The target is the CXXX repeat peptide modification system protein from Eubacteriales, or possibly one domain of it.

Target sequence: MTRELVGTVTKEERNELLILFERKIGIEELSATLENDLLSTDKKEIMQDKMISELGKVKQNMQIWWDKMYKKYNWKSIEGYRWNIDFQTCEIFLTK

Starting minibinder: MEDLEKLSNEELEKLLEELDKDWGEIRIDVAREFIGKVFDDPAEMEKIMDKILRILFIKRLKRIEKGEDDKRYDGMEALDPAERKKEEKELKNQ

Backbone model:
């Protein structure tokens, strides 16, 4: 399927989302690393609970970012389509 | 990248900085944040943190060497507002 360029965001706005994305990936990478039995069972469980909670907050803040950008820029929106960002170019695309 | 297993954590970190200047330190800071939440003994915390950092550094360097680097520049998707409003309406009806 082709994608349609519908807008751009500023580098500062892109950075806000990129920071959240990097935090998400960092939590996911740490979770995978903990499977190497580096912590006692009790500490592993405590840390996994904290990671699940923080991952949920990060995902929520990412959605808030998308809502904020849409409100600001009023990009084209079509039911059943998704928005995609190119972090290198700051371009926003609409894809099916 | 030769002899990664012989390098110190400081040397591994320096190599990452030289190869991935645009990749922030956030992932390392995340590891420090979460490990610090579960240890009361600073010496034990440092020992575990050193092990975790070494694992993360080596994994990252191996991905860069293979060309299997992080795909953050490939794009990221989100639901459009029409689909999100539909989901919010359904949740309110519960």
């Amino acid at each position: 399927m082709t994608r349609e360029l519908v807008g751009t965001v500023t580098k500062e706005e892109r950075n806000e989302l990129l920071i959240l994305f990097e935090r998400k990936i960092g939590i996911e990478e740490l979770s995978a690393t903990l499977e190497n039995d580096l912590l006692s069972t009790d500490k592993k469980e405590i840390m996994q609970d904290k990671m699940i909670s923080e991952l949920g907050k990060v995902k929520q803040n990412m959605q808030i970012w998308w809502d904020k950008m849409y409100k600001k820029y009023n990009w084209k929106s079509i039911e059943g389509y998704r928005w995609n960002i190119d972090f290198q170019t700051c371009e926003i695309f609409l894809t099916k | 990248m030769e002899d990664l297993e012989k390098l110190s954590n400081e040397e591994l970190e320096k190599l990452l900085e030289e190869l991935d200047k645009d990749w922030g330190e956030i992932r390392i800071d995340v590891a420090r944040e979460f490990i610090g939440k579960v240890f009361d003994d600073p010496a034990e915390m440092e020992k575990i943190m050193d092990k975790i950092l070494r694992i993360l550094f080596i994994k990252r360097l191996k991905r860069i060497e293979k060309g299997e680097d992080d795909k953050r520049y490939d794009g990221m998707e989100a639901l459009d507002p029409a689909e999100r409003k539909k989901e919010e309406k359904e949740l309110k009806n519960q």

All structures and binding outcomes here are computed predictions, and none was measured experimentally.

The first step combined Val30Ala, Val38Asn and Arg72Gln in the binder, and computed binding went down sharply. Val30 had rested against the target's Arg23, Gly26 and Ile27, Val38 against its Ile46 and Met47, and Arg72 only grazed the surface. The variant could not be placed reliably. Lost hydrophobic contact was a plausible cause, though no single mutation could be blamed, and the starting design remained the running best.

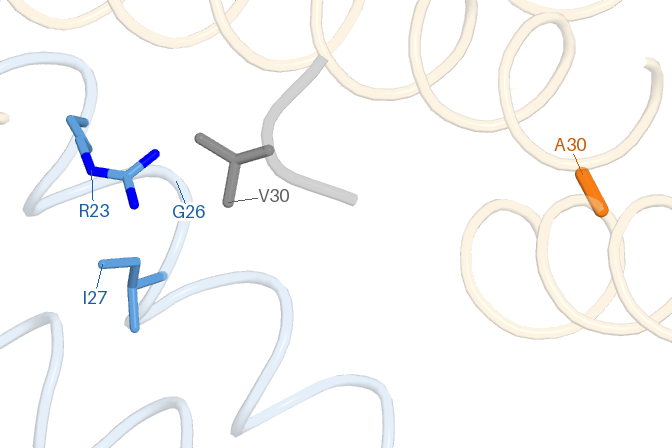
Val30Ala overlaid on the earlier pose near Arg23, Gly26 and Ile27, with the old side chain gray, the new one orange and target residues blue. Here and below, any dashes link polar atoms that lie close in one sampled model; the text goes by what most predictions agree on, which may be fewer bonds.

Leu56Val was predicted to be very harmful. Leu56, in the binder's third helix, had leaned on the target's Glu29, and with valine no dependable binding mode emerged. Valine is shorter and branches closer to the backbone, so it may have fitted this spot poorly or weakened the helix.

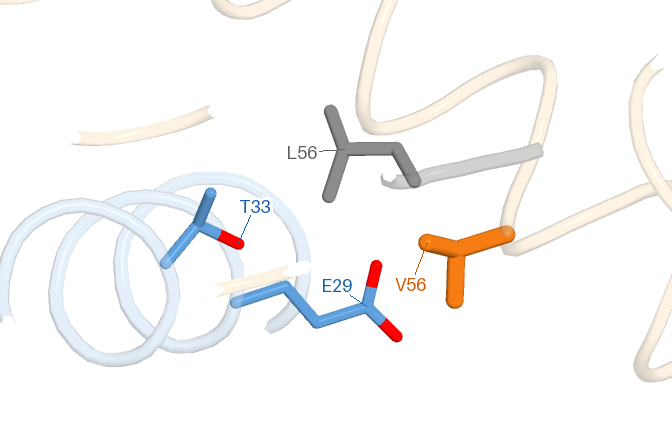
Leu56Val overlaid on the earlier pose, with target Glu29 and Thr33.

Arg27Thr gave a large predicted loss and left the complex uncertain. From the binder's second helix, Arg27 had lain along the target's Ile25 and Gly26 and formed salt bridges with Glu22 and Glu29. Threonine has neither that reach nor that charge, and presumably nothing in this design made up for them.

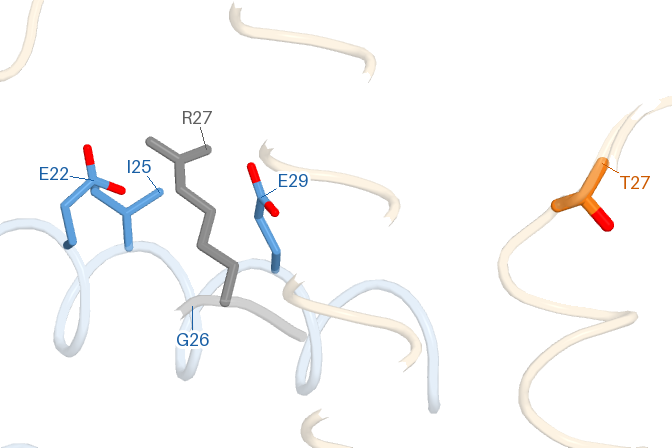
Arg27Thr overlaid on the earlier pose, with target Glu22, Ile25, Gly26 and Glu29.

With Arg27Lys, Glu33Ile and Met76Asn together, predicted affinity decreased steeply, and again there was no trustworthy arrangement. Lysine kept the charge at position 27, but isoleucine could not reproduce Glu33's salt bridge to the target's Arg23. Polar asparagine also seemed a poor substitute for Met76, which had nestled against the target's Leu17 and Met62. Any of these could have contributed.

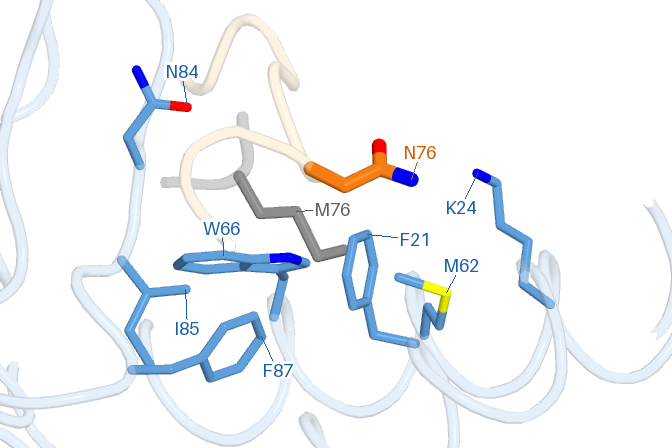
Met76Asn among target residues including Phe21, Met62, Trp66 and Ile85.

Asp80Gln was predicted to be severely damaging. Asp80, in the loop before the binder's fourth helix, had only brushed the target's stretch from Ser77 to Trp83, so its contacts did not explain why the variant lacked a reliable pose. Aspartate often caps the start of a helix, and that role may have been lost.

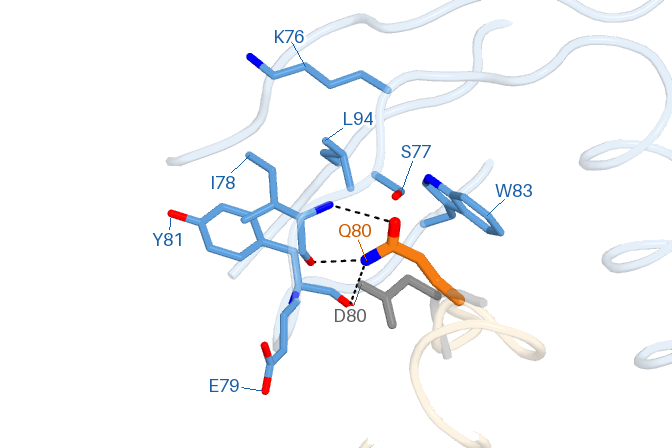
Asp80Gln near target Ser77, Ile78, Glu79, Tyr81 and Trp83.

The next step, Phe34Tyr with Lys37Gln and Tyr73Met, sent computed binding far down, with no clear docking. Phe34 had sat among the target's Ile27, Leu30, Met47, Lys50, Met51 and Glu54, a largely nonpolar pocket where an added hydroxyl could be costly. However, Lys37 had also touched target Lys50, and Tyr73 target Gln88, so the cause remained open.

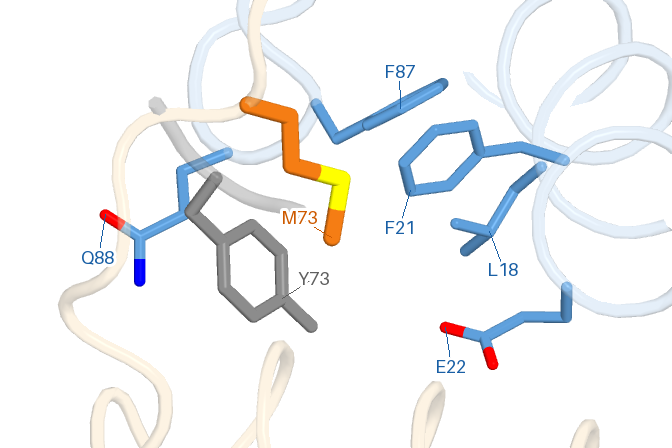
Tyr73Met with target Leu18, Phe21, Glu22, Phe87 and Gln88.

Arg27Ser brought a heavy predicted loss and another unresolved complex. Like threonine, serine is too short to replace the salt bridges to the target's Glu22 and Glu29, which suggested that the starting design depended on them.

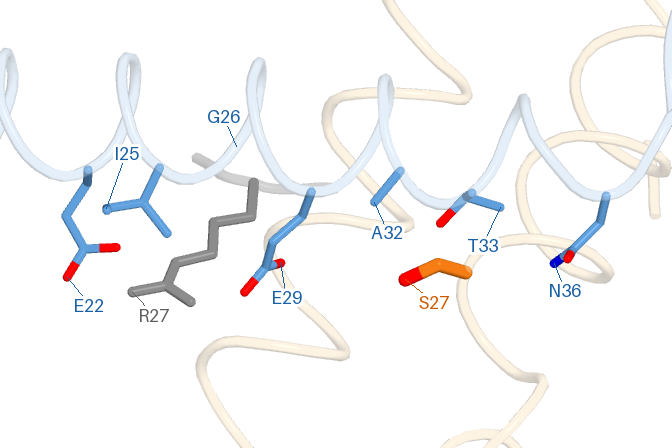
Arg27Ser overlaid on the earlier pose near target Glu22, Ile25, Gly26 and Glu29.

Glu25Arg was predicted to be helpful, and this variant became the running best. Neither side chain made lasting contact with the target, so the interface offered no direct explanation. The charge reversal may have suited the acidic target surface around Glu22 and Glu29 from a distance, or steadied the binder itself.

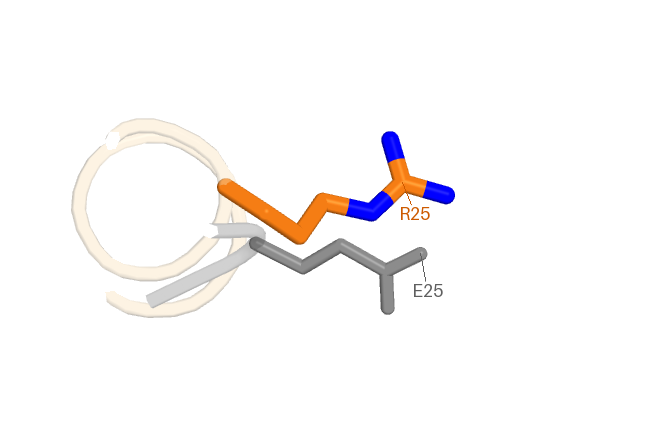
Glu25Arg, with no target residue close enough to draw.

On that background, Leu56Ile, Arg72Ile and Asp80Thr together made predicted affinity decrease greatly, leaving the pose in doubt. Leu56 had contacted the target's Glu29, while Arg72 skimmed its residues Ile85 to Phe87 and Asp80 skimmed the region around Glu79. The result echoed the earlier losses at positions 56 and 80 without showing which mutation mattered.

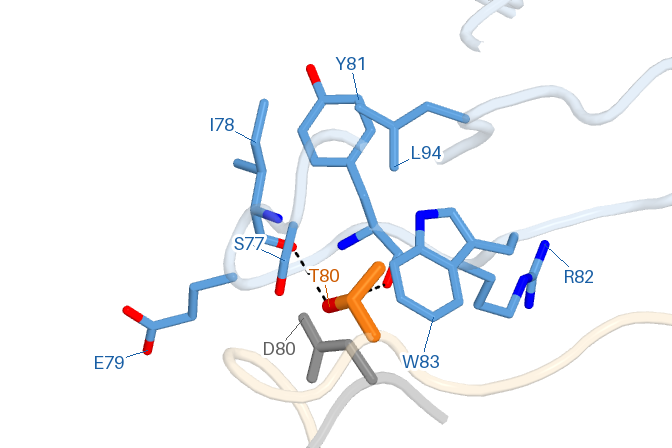
Asp80Thr near target Ser77, Ile78, Glu79, Tyr81 and Trp83.

Asp29Glu lowered computed binding and was dropped. Both residues are acidic and neither engaged the target consistently, so the contacts did not account for the loss.

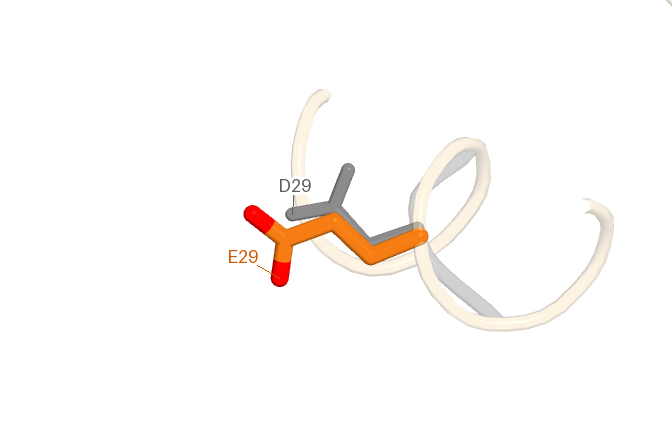
Asp29Glu, with no target residue near enough to show.

Arg84Gln was predicted to be harmless, though it brought no gain and was not kept. In the binder's fourth helix, Arg84 had touched the target's Gln63 and paired with its Asp67, whereas glutamine merely brushed Tyr70. Elsewhere, binder Arg72 picked up a salt bridge to target Glu22. Either that compensated, or the original ion pair was worth little.

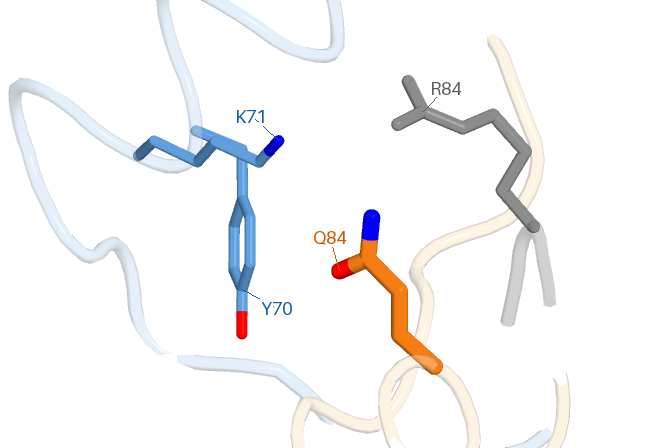
Arg84Gln with target Tyr70 and Lys71, the old binder overlaid on the new pose.

Gly24Leu, Arg27Thr and Glu77Thr together gave a predicted gain, and all three entered the running best. Gly24 had grazed the target's Glu22, while leucine made no regular contact, although it generally stabilizes a helix better. Thr27 gave up all the arginine's contacts. Thr77 stayed against target Arg82 but lost the salt bridge to it and the contact with Asn84.

Other binder residues rearranged. Trp23 left the target's Asn15 and Leu18 and hydrogen-bonded to Glu29, Ile26 left Ile19, Lys51 met Leu38, and Ile52 met Thr33. Arg27Thr had been very harmful alone in the starting design, so its effect apparently depended on context, perhaps because Glu29 now had another partner. No individual mutation could be credited.

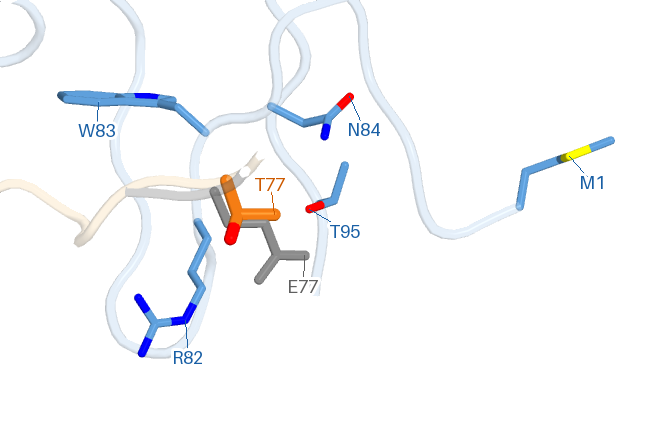
Glu77Thr beside target Arg82, Trp83 and Asn84.

Lys37Met, Glu44Arg and Ile52Gln were jointly predicted to be damaging and were not carried forward. Met37 kept the contact with the target's Lys50, and Arg44 came lightly against Leu38. Where Ile52 had simply rested on target Thr33, glutamine hydrogen-bonded to it and reached Leu30 and Leu34. The binder shifted, gaining hydrogen bonds from Asp74 to the target's Trp66 and Ile85, but its Leu56, Tyr73 and Met76 lost contact with Thr33, Phe21 and Leu17, respectively. The new polar bonds seemingly did not repay the lost packing.

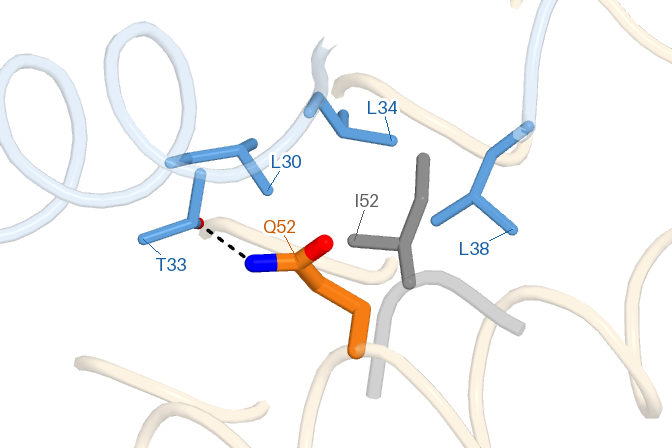
Ile52Gln with target Leu30, Thr33, Leu34 and Leu38.

Lys86Arg left computed binding essentially unchanged, so the running best stood. The lysine had stayed clear of the target, and arginine only just reached its Glu79. Binder Thr77 gained contact with target Asn84 while Met76 lost Ile85, a small exchange consistent with a conservative mutation at the rim.

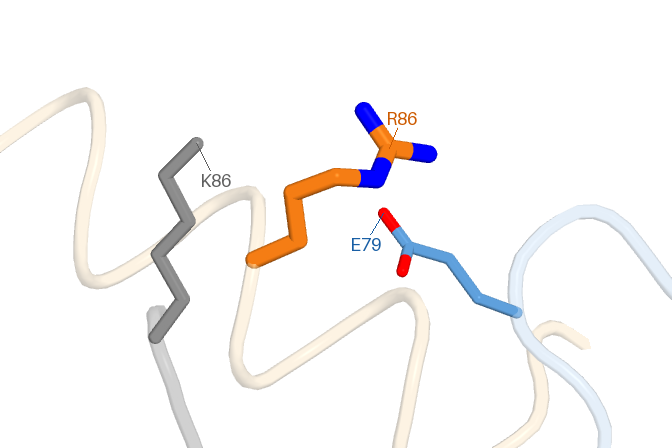
Lys86Arg near target Glu79, the old binder overlaid on the new pose.

Combining Ile26His, Glu33Ser and Val38Trp produced a large predicted loss. His26 stayed against the target's Glu22 and added a hydrogen bond to its backbone, but Ser33 lost the salt bridge to Arg23. Trp38 still touched target Ile46 and Met47 and reached Lys50, yet gave up valine's packing and backbone hydrogen bond with Lys43. A new salt bridge from binder Glu44 to Lys43 did not rescue the variant. The missing Arg23 pairing and the bulky tryptophan were both suspects.

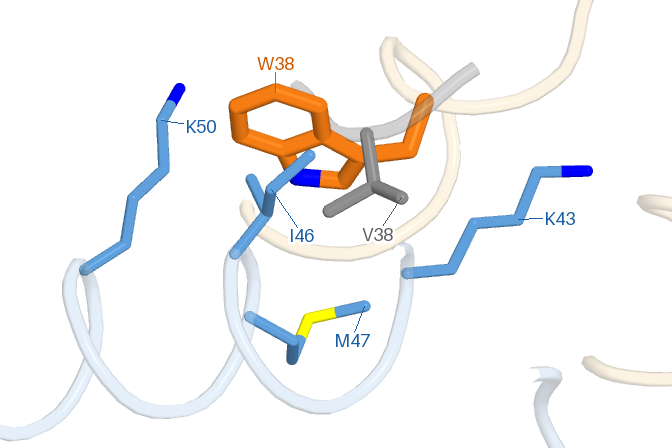
Val38Trp with target Lys43, Ile46, Met47 and Lys50.

Phe39Asp was predicted to be strongly harmful, and no credible complex was found. This binder loop residue had covered the target's Leu39 and Lys43. Although aspartate might have paired with the lysine, the result suggested that the patch needed a broad nonpolar side chain.

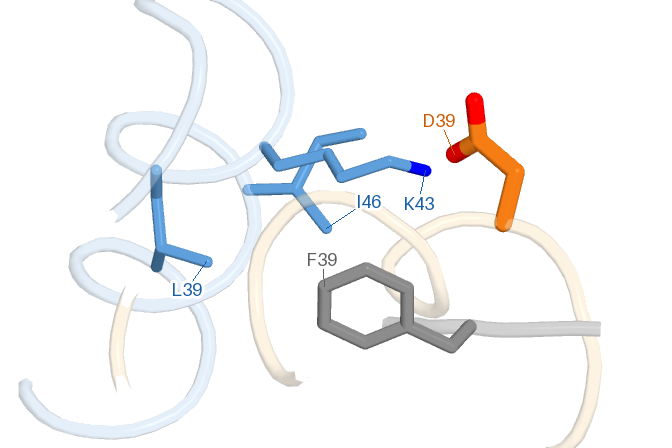
Phe39Asp overlaid on the earlier pose, with target Leu39, Lys43 and Ile46.

The best design overall carried Gly24Leu, Glu25Arg, Arg27Thr and Glu77Thr. Its predicted binding was far better than the start's, and its interface was modelled with confidence.

Final sequence: MEDLEKLSNEELEKLLEELDKDWLRITIDVAREFIGKVFDDPAEMEKIMDKILRILFIKRLKRIEKGEDDKRYDGMTALDPAERKKEEKELKNQ

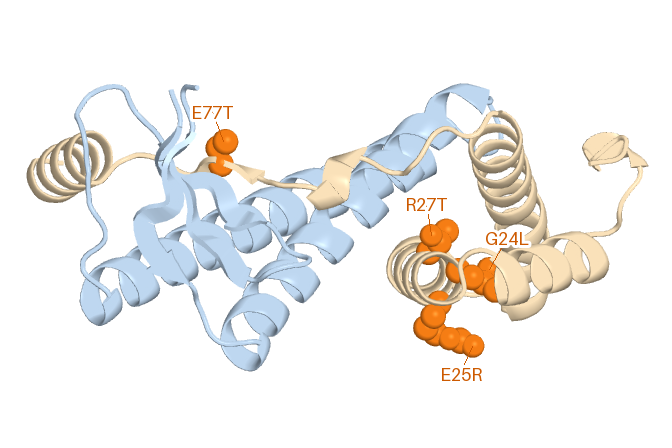
The final complex, with the target pale blue, the binder pale orange and side chains that differ from the start as orange spheres.

For this target, the predictions favor nonpolar binder side chains along its helices: Phe34 in the pocket around Leu30 and Met51, Val30 against Ile27, Val38 against Ile46 and Met47, Phe39 over Leu39, and Leu56 beside Glu29 and Thr33. A second patch, around the target's Leu17, Phe21 and Met62, takes binder Tyr73 and Met76, while the backbones of Met76 and Ala78 pair with the target strand at Ile85 and Trp83. Of these positions, only 39 and 56 were tested alone.

The predictions also favor polar partners for the target's charges: binder Glu33 for Arg23, and for Glu29 either Arg27 or, as in the final design, Trp23 and Arg72. Arginine is preferred over glutamate at binder position 25 and aspartate is best kept at 29 and 80, while 84 and 86 have some latitude. The changes to avoid are an acid at 39, a beta-branched residue at 56, shortening Arg27 with nothing to compensate, and trading nonpolar packing for extra hydrogen bonds.